Mutating a minibinder against a VRR-NUC domain-containing protein

The target is a VRR-NUC domain-containing protein, or possibly one domain of it, with this sequence: MKPEELLQKRVSNLMLDDYPTIPFRVDLIDNLNNSAMGKKVKELHGKWNRGYPDFMICCCRGEFGGLYLELKATEKVPNTEHTRTQAQYHAVLRNNGYKVMFVCGYKEAKKAIKKYMKLKKN

The starting design is an 87-residue minibinder: MRSKEELLRELKELLKEYEEANKKLGSEQAGFYKSMLEIMIEYPELFTKEELEKIKEEHKEKLPEPKYRRLREIFEKAIKVLKEMLQ

In silico complex, binder last:
């Protein structure tokens, strides 16, 4: 299992264990990025398929309509064109009422999720 | 020469000023750039001075009207502070 897939699984398990009534979504289309089929699917559905965050927690808290996490299995956010493309997508999501963050590793992801879930319910 | 803490404090003030200046204008485009500024403050390592300059010029192109002058002034100041922080 690739390091980012393992991180995604750990974060999914955290949600299932600690927040069993809260829906979450894992974006699997990035797992197809290196295949001809995955590339063709992204072309068919336009610009909103590039840079979409890996993980979405589907509940409103505080002023936010949901929490998006960009999971990185690295120690820090990589300085790449791909990451900058993700950052631009994050700005769009933030502007549309979502909380959006890069998180590096499980400890950061857990901290971000617990902080978000403590925000006031709408 | 200003410390990192002083630069971050100024950036947070500029971000607040930008949001307040857009309150009366209600520009969706300015909302996007406010969010971009937040990200540039939180993840400065993702951006070079050249990219910060490019983003500043995009802002001017997307919000050229006279009513957005204050937004352009604030954004330009913020980019200047971000460039100083990258030195």
């Amino acid at each position: 299992m690739k390091p980012e897939e393992l991180l995604q699984k750990r974060v999914s398990n955290l949600m299932l264990d600690d927040y069993p009534t809260i829906p979450f979504r894992v974006d699997l289309i990035d797992n197809l990025n290196n295949s001809a089929m995955g590339k063709k699917v992204k072309e068919l559905h336009g610009k909103w398929n590039r840079g979409y965050p890996d993980f979405m927690i589907c509940c409103c808290r505080g002023e936010f309509g949901g929490l998006y996490l960009e999971l990185k299995a690295t120690e820090k956010v990589p300085n790449t064109e791909h990451t900058r493309t993700q950052a631009q997508y994050h700005a769009v999501l933030r502007n549309n009422g979502y909380k959006v963050m890069f998180v590096c590793g499980y400890k950061e992801a857990k901290k971000a999720i617990k902080k978000y879930m403590k925000l006031k319910k709408n | 020469m200003r410390s990192k803490e002083e630069l971050l404090r100024e950036l947070k003030e500029l971000l607040k000023e930008y949001e307040e200046a857009n309150k009366k204008l209600g520009s969706e485009q300015a909302g996007f750039y406010k969010s971009m500024l937040e990200i540039m403050i939180e993840y400065p390592e993702l951006f070079t001075k050249e990219e910060l300059e490019k983003i500043k010029e995009e802002h001017k192109e997307k919000l050229p009207e006279p009513k957005y002058r204050r937004l352009r002034e604030i954004f330009e100041k913020a980019i200047k502070v971000l460039k100083e922080m990258l030195q």

The site on the target is mostly helical, running from E81 to N96, and is bordered by loop residues V77, P78 and N79 and strand residues M101 and F102. It mixes nonpolar surface with polar groups and two arginines, R84 and R94. The binder meets it mainly through helix 2 and the following loop. All structures here are computed, and each effect on binding is estimated from the modelled interface rather than measured. Mutations are always in the binder.

1. The first trial makes E38M in helix 2, where the glutamate forms a salt bridge with target R94. Predicted affinity falls, and the starting design remains the running best. The variant has no reliable docking position, plausibly because methionine cannot replace the charge pairing.

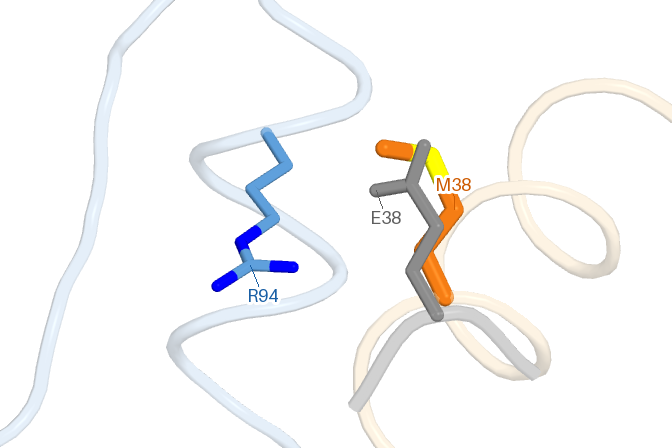
E38M beside target R94, with the old side chain in gray, the new one in orange and the target in blue. Each close-up shows one of several predicted models, with close polar atoms joined by dashes; only those that persist from model to model count as bonds in the text.

2. G31H and Y43M come together. G31 in helix 2 only grazes target N95, while loop residue Y43 rests on target V77 and F102 and hydrogen-bonds to the latter's backbone. The pair is predicted to be damaging and is dropped. Its placement on the target is uncertain. Losing the tyrosine's ring and hydroxyl may be responsible, as may added bulk at position 31.

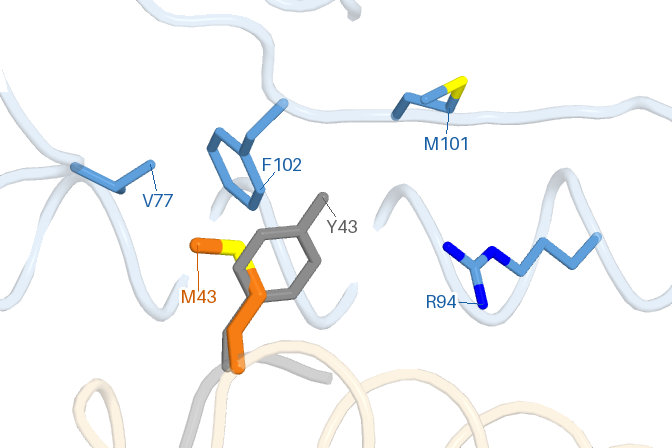
Y43M with target V77, R94, M101 and F102.

3. F47W enlarges a loop residue that has no consistent contact with the target. The result is a predicted gain, and the variant becomes the running best. W47 lies against target R84 and A87, suggesting that the larger ring reaches surface that phenylalanine covers poorly.

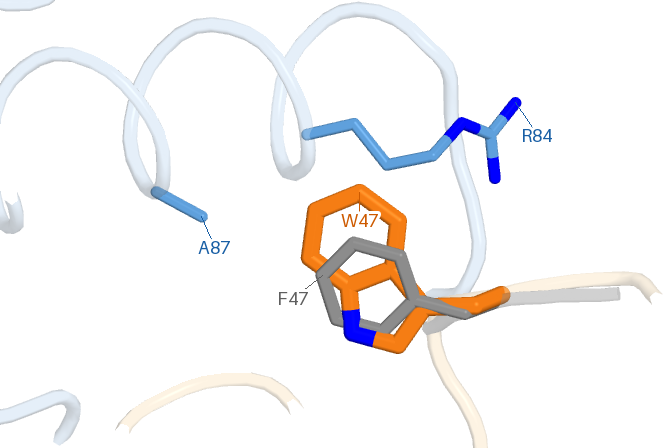
F47W with target R84 and A87.

4. G31I and Y43L replace the glycine that skims target N95 and the tyrosine that engages target V77 and F102. Predicted affinity falls sharply, so neither is kept. No dependable bound arrangement emerges. Leucine, like methionine, cannot supply the tyrosine's hydrogen bond, but position 31 again grows at the same time, so the two effects cannot be separated.

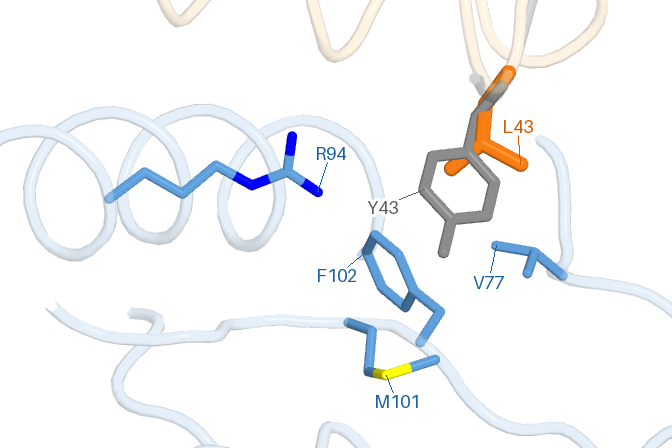
Y43L with target V77, R94, M101 and F102.

5. L46I alters a loop residue that sits against target V77, T83 and F102 and makes a backbone hydrogen bond to target R84. Predicted affinity increases greatly, and I46 joins W47 in the running best. Isoleucine keeps the same partners, while binder E51 loses its salt bridge with target R84, so the contacts do not explain the gain. Branching closer to the backbone may steady the loop or fit the patch more snugly.

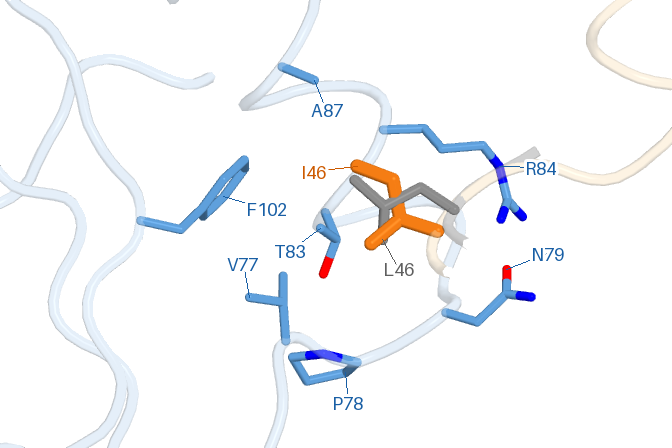
L46I among target V77, P78, N79, T83, R84, A87 and F102.

6. This trial pairs K12Q with the reversion W47F. K12 in helix 1 has no regular target partner, whereas W47 covers target R84 and A87. There is a predicted loss, and the running best stands. Q12 also stays off the target, and F47 reaches only target R84. Given trial 3, the smaller ring is the likelier cause.

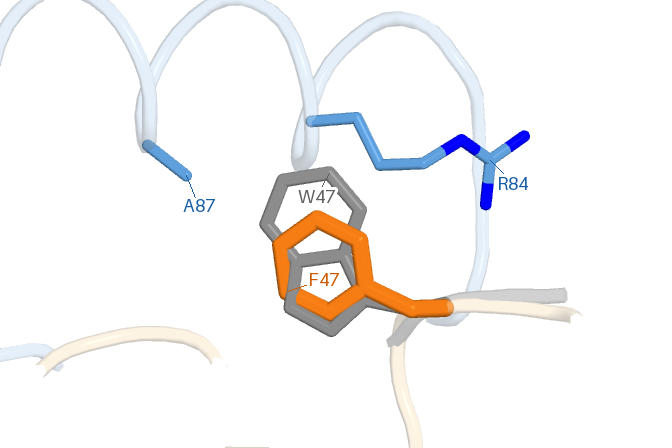
W47F with target R84 and A87.

7. E28R and F32Y both fall in helix 2, where E28 makes a backbone hydrogen bond to target N95 and F32 leans on target A91 and V92. Together they are predicted to be advantageous, and both are carried forward. R28 keeps the backbone bond and adds a hydrogen bond to target N96, while Y32 preserves the ring's packing. The new bond may contribute, but neither mutation is tested alone.

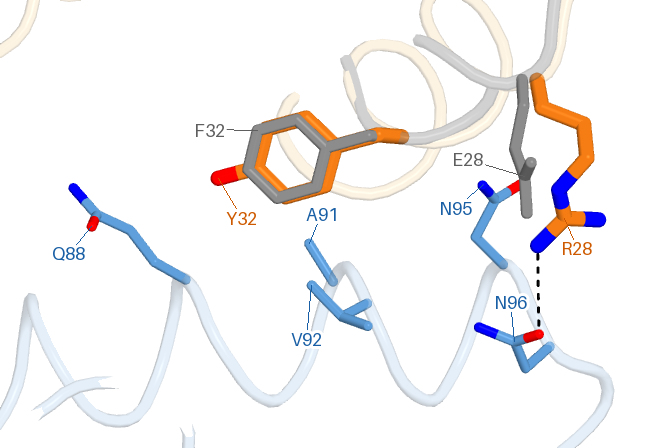
F32Y and E28R with target Q88, A91, V92, N95 and N96.

8. I46W puts a large aromatic side chain where isoleucine meets target V77, T83 and F102. Predicted affinity decreases, and I46 stays. W46 gains packing against target N79 and R84, and its backbone hydrogen bond moves from R84 to N79. Binder Y32 gains a backbone bond to target N95, but binder Y43 and E45 lose their bonds to target F102 and N79, respectively, and binder S35 leaves target R94. The bulky ring seems to make room for itself at its neighbours' expense.

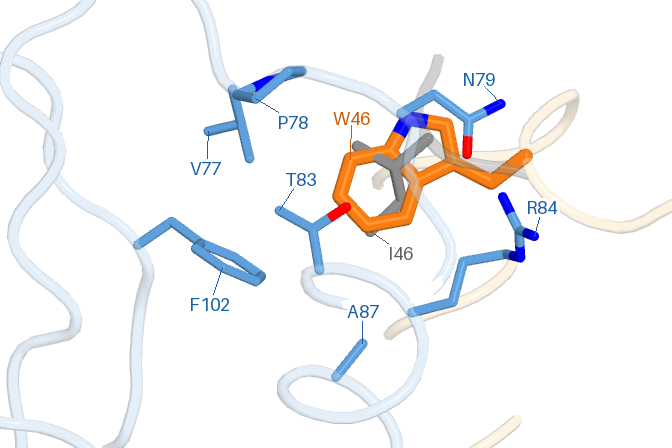
I46W among target V77, P78, N79, T83, R84, A87 and F102.

9. M85I changes a helix 4 residue outside the interface. Predicted affinity is about level, and the running best is unchanged. I85 likewise finds no target partner. Binder I46 loses contact with target F102, apparently at little cost.

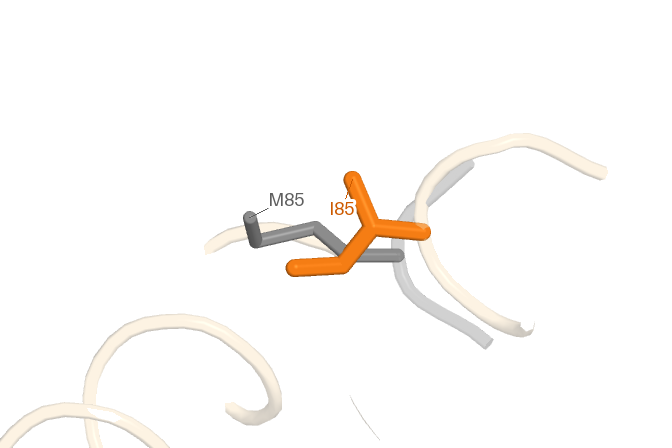
M85I, with no target residue near enough to draw.

10. S35A removes a hydroxyl from helix 2, where serine nestles against target A91 and R94. The mutation is predicted to be tolerated but is not adopted. Alanine touches the same residues, which suggests that a small side chain suffices and the hydroxyl adds little.

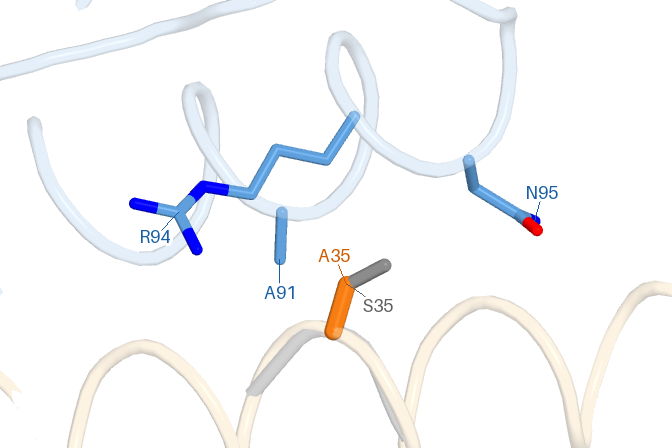
S35A with target A91, R94 and N95.

11. K34R exchanges one positive residue for another at a helix 2 position without lasting target contact. Predicted affinity hardly moves, and K34 is retained. Arginine does not engage the target either, which probably accounts for the result, although binder S35 slips off target R94.

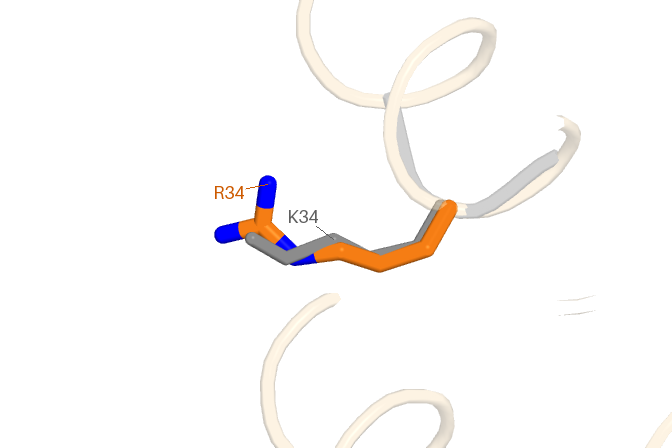
K34R, with no target residue close enough to show.

12. L82F introduces a ring in helix 4, where leucine lies off the binding surface. No clear predicted gain or loss follows, so the running best holds. F82 remains outside the interface, and a new hydrogen bond between binder E51 and target Q88 brings no evident benefit.

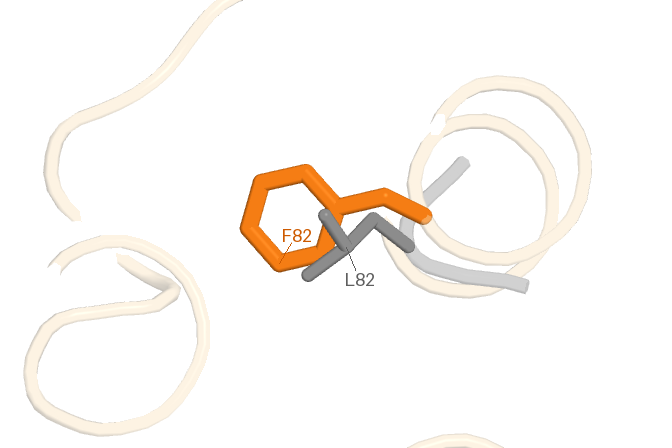
L82F, with no target residue within drawing range.

13. E42D shortens a helix 2 side chain that forms a salt bridge with target R94. It is expected neither to help nor to hurt, and E42 stays. Aspartate keeps the bridge, so charge appears to matter more here than length. Binder I46 again loses contact with target F102.

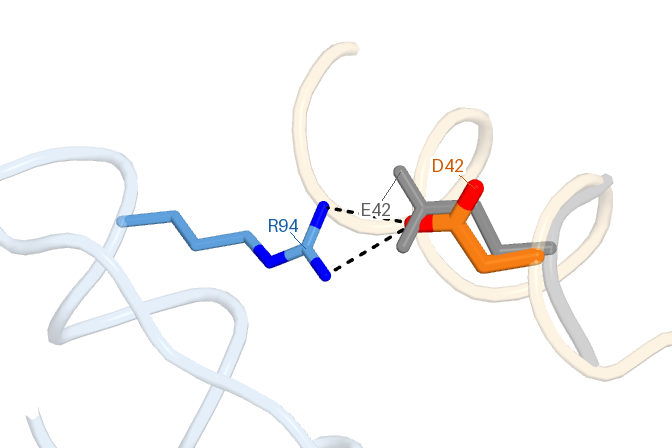
E42D beside target R94.

14. L7M is combined with S35A. L7 in helix 1 has no stable target contact, and S35 adjoins target A91 and R94. The pair is predicted to be tolerated, though neither is carried forward. M7 stays off the target and A35 retains the serine's partners, consistent with trial 10.

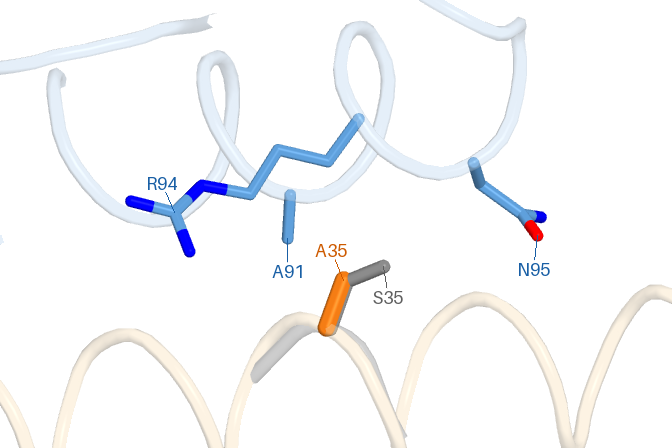
S35A alongside target A91, R94 and N95.

15. R28H replaces the arginine that hydrogen-bonds to target N96 and makes a backbone bond to target N95. Predicted affinity is essentially unchanged, and R28 remains. Histidine keeps the backbone bond and trades the N96 interaction for packing and a further hydrogen bond with target N95. One polar contact seems to compensate for the other.

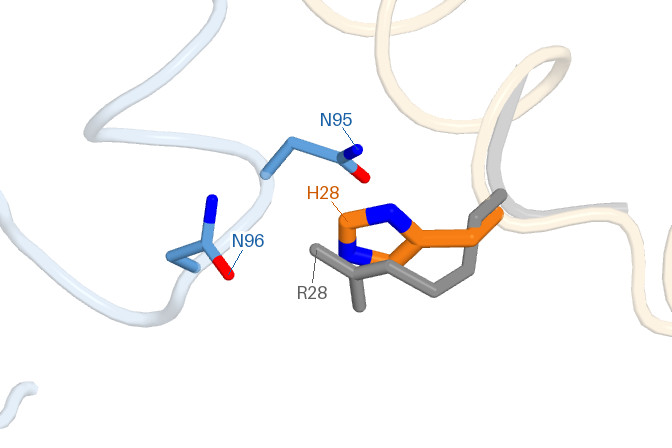
R28H with target N95 and N96.

16. W47R places a positive charge where tryptophan rests on target R84 and A87. The predicted loss is large, and W47 is kept. The variant cannot be placed on the target with confidence. Loss of the ring's packing and repulsion from target R84 are both plausible causes.

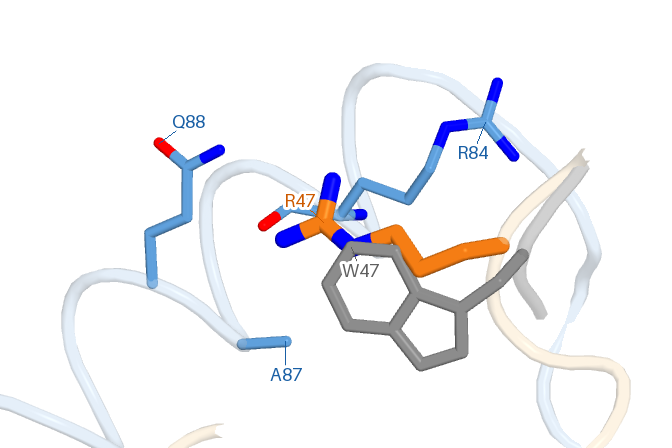
W47R laid onto the earlier design's pose, with target R84, A87 and Q88.

The best design overall comes from trial 7 and carries E28R, F32Y, L46I and F47W. It shows a large predicted gain over the start, and its interface is modelled with confidence. Its sequence is: MRSKEELLRELKELLKEYEEANKKLGSRQAGYYKSMLEIMIEYPEIWTKEELEKIKEEHKEKLPEPKYRRLREIFEKAIKVLKEMLQ

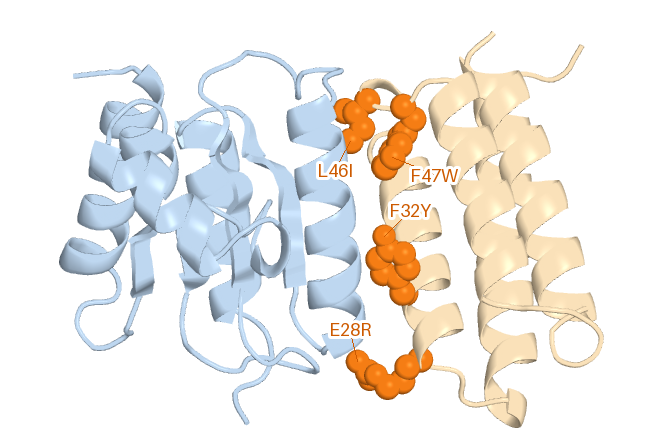
The final complex, with the target in pale blue, the binder in pale orange and side chains that differ from the start as orange spheres.

The predictions favor a binder loop that fits closely against the target's nonpolar surface. At position 46, facing target V77, T83 and F102, isoleucine is preferred to both leucine and tryptophan. Position 47 does best with tryptophan over target R84 and A87. Y43, with its hydrogen bond to the target F102 backbone, and the small G31 both seem worth keeping, although they are only ever changed together.

Along helix 2, the predictions favor acidic residues at 38 and 42 facing target R94, with either glutamate or aspartate at 42. Serine or alanine suits position 35. Arginine or histidine at 28 can hydrogen-bond to the target's asparagines, alongside an aromatic residue at 32. Binder M36 and I39 also pack around target A91, but alternatives are untested. Conservative mutations away from the interface offer little. The changes to avoid are removing the charge at 38, crowding position 46, shrinking the ring at 47 or making that position positive, and replacing Y43 while enlarging G31.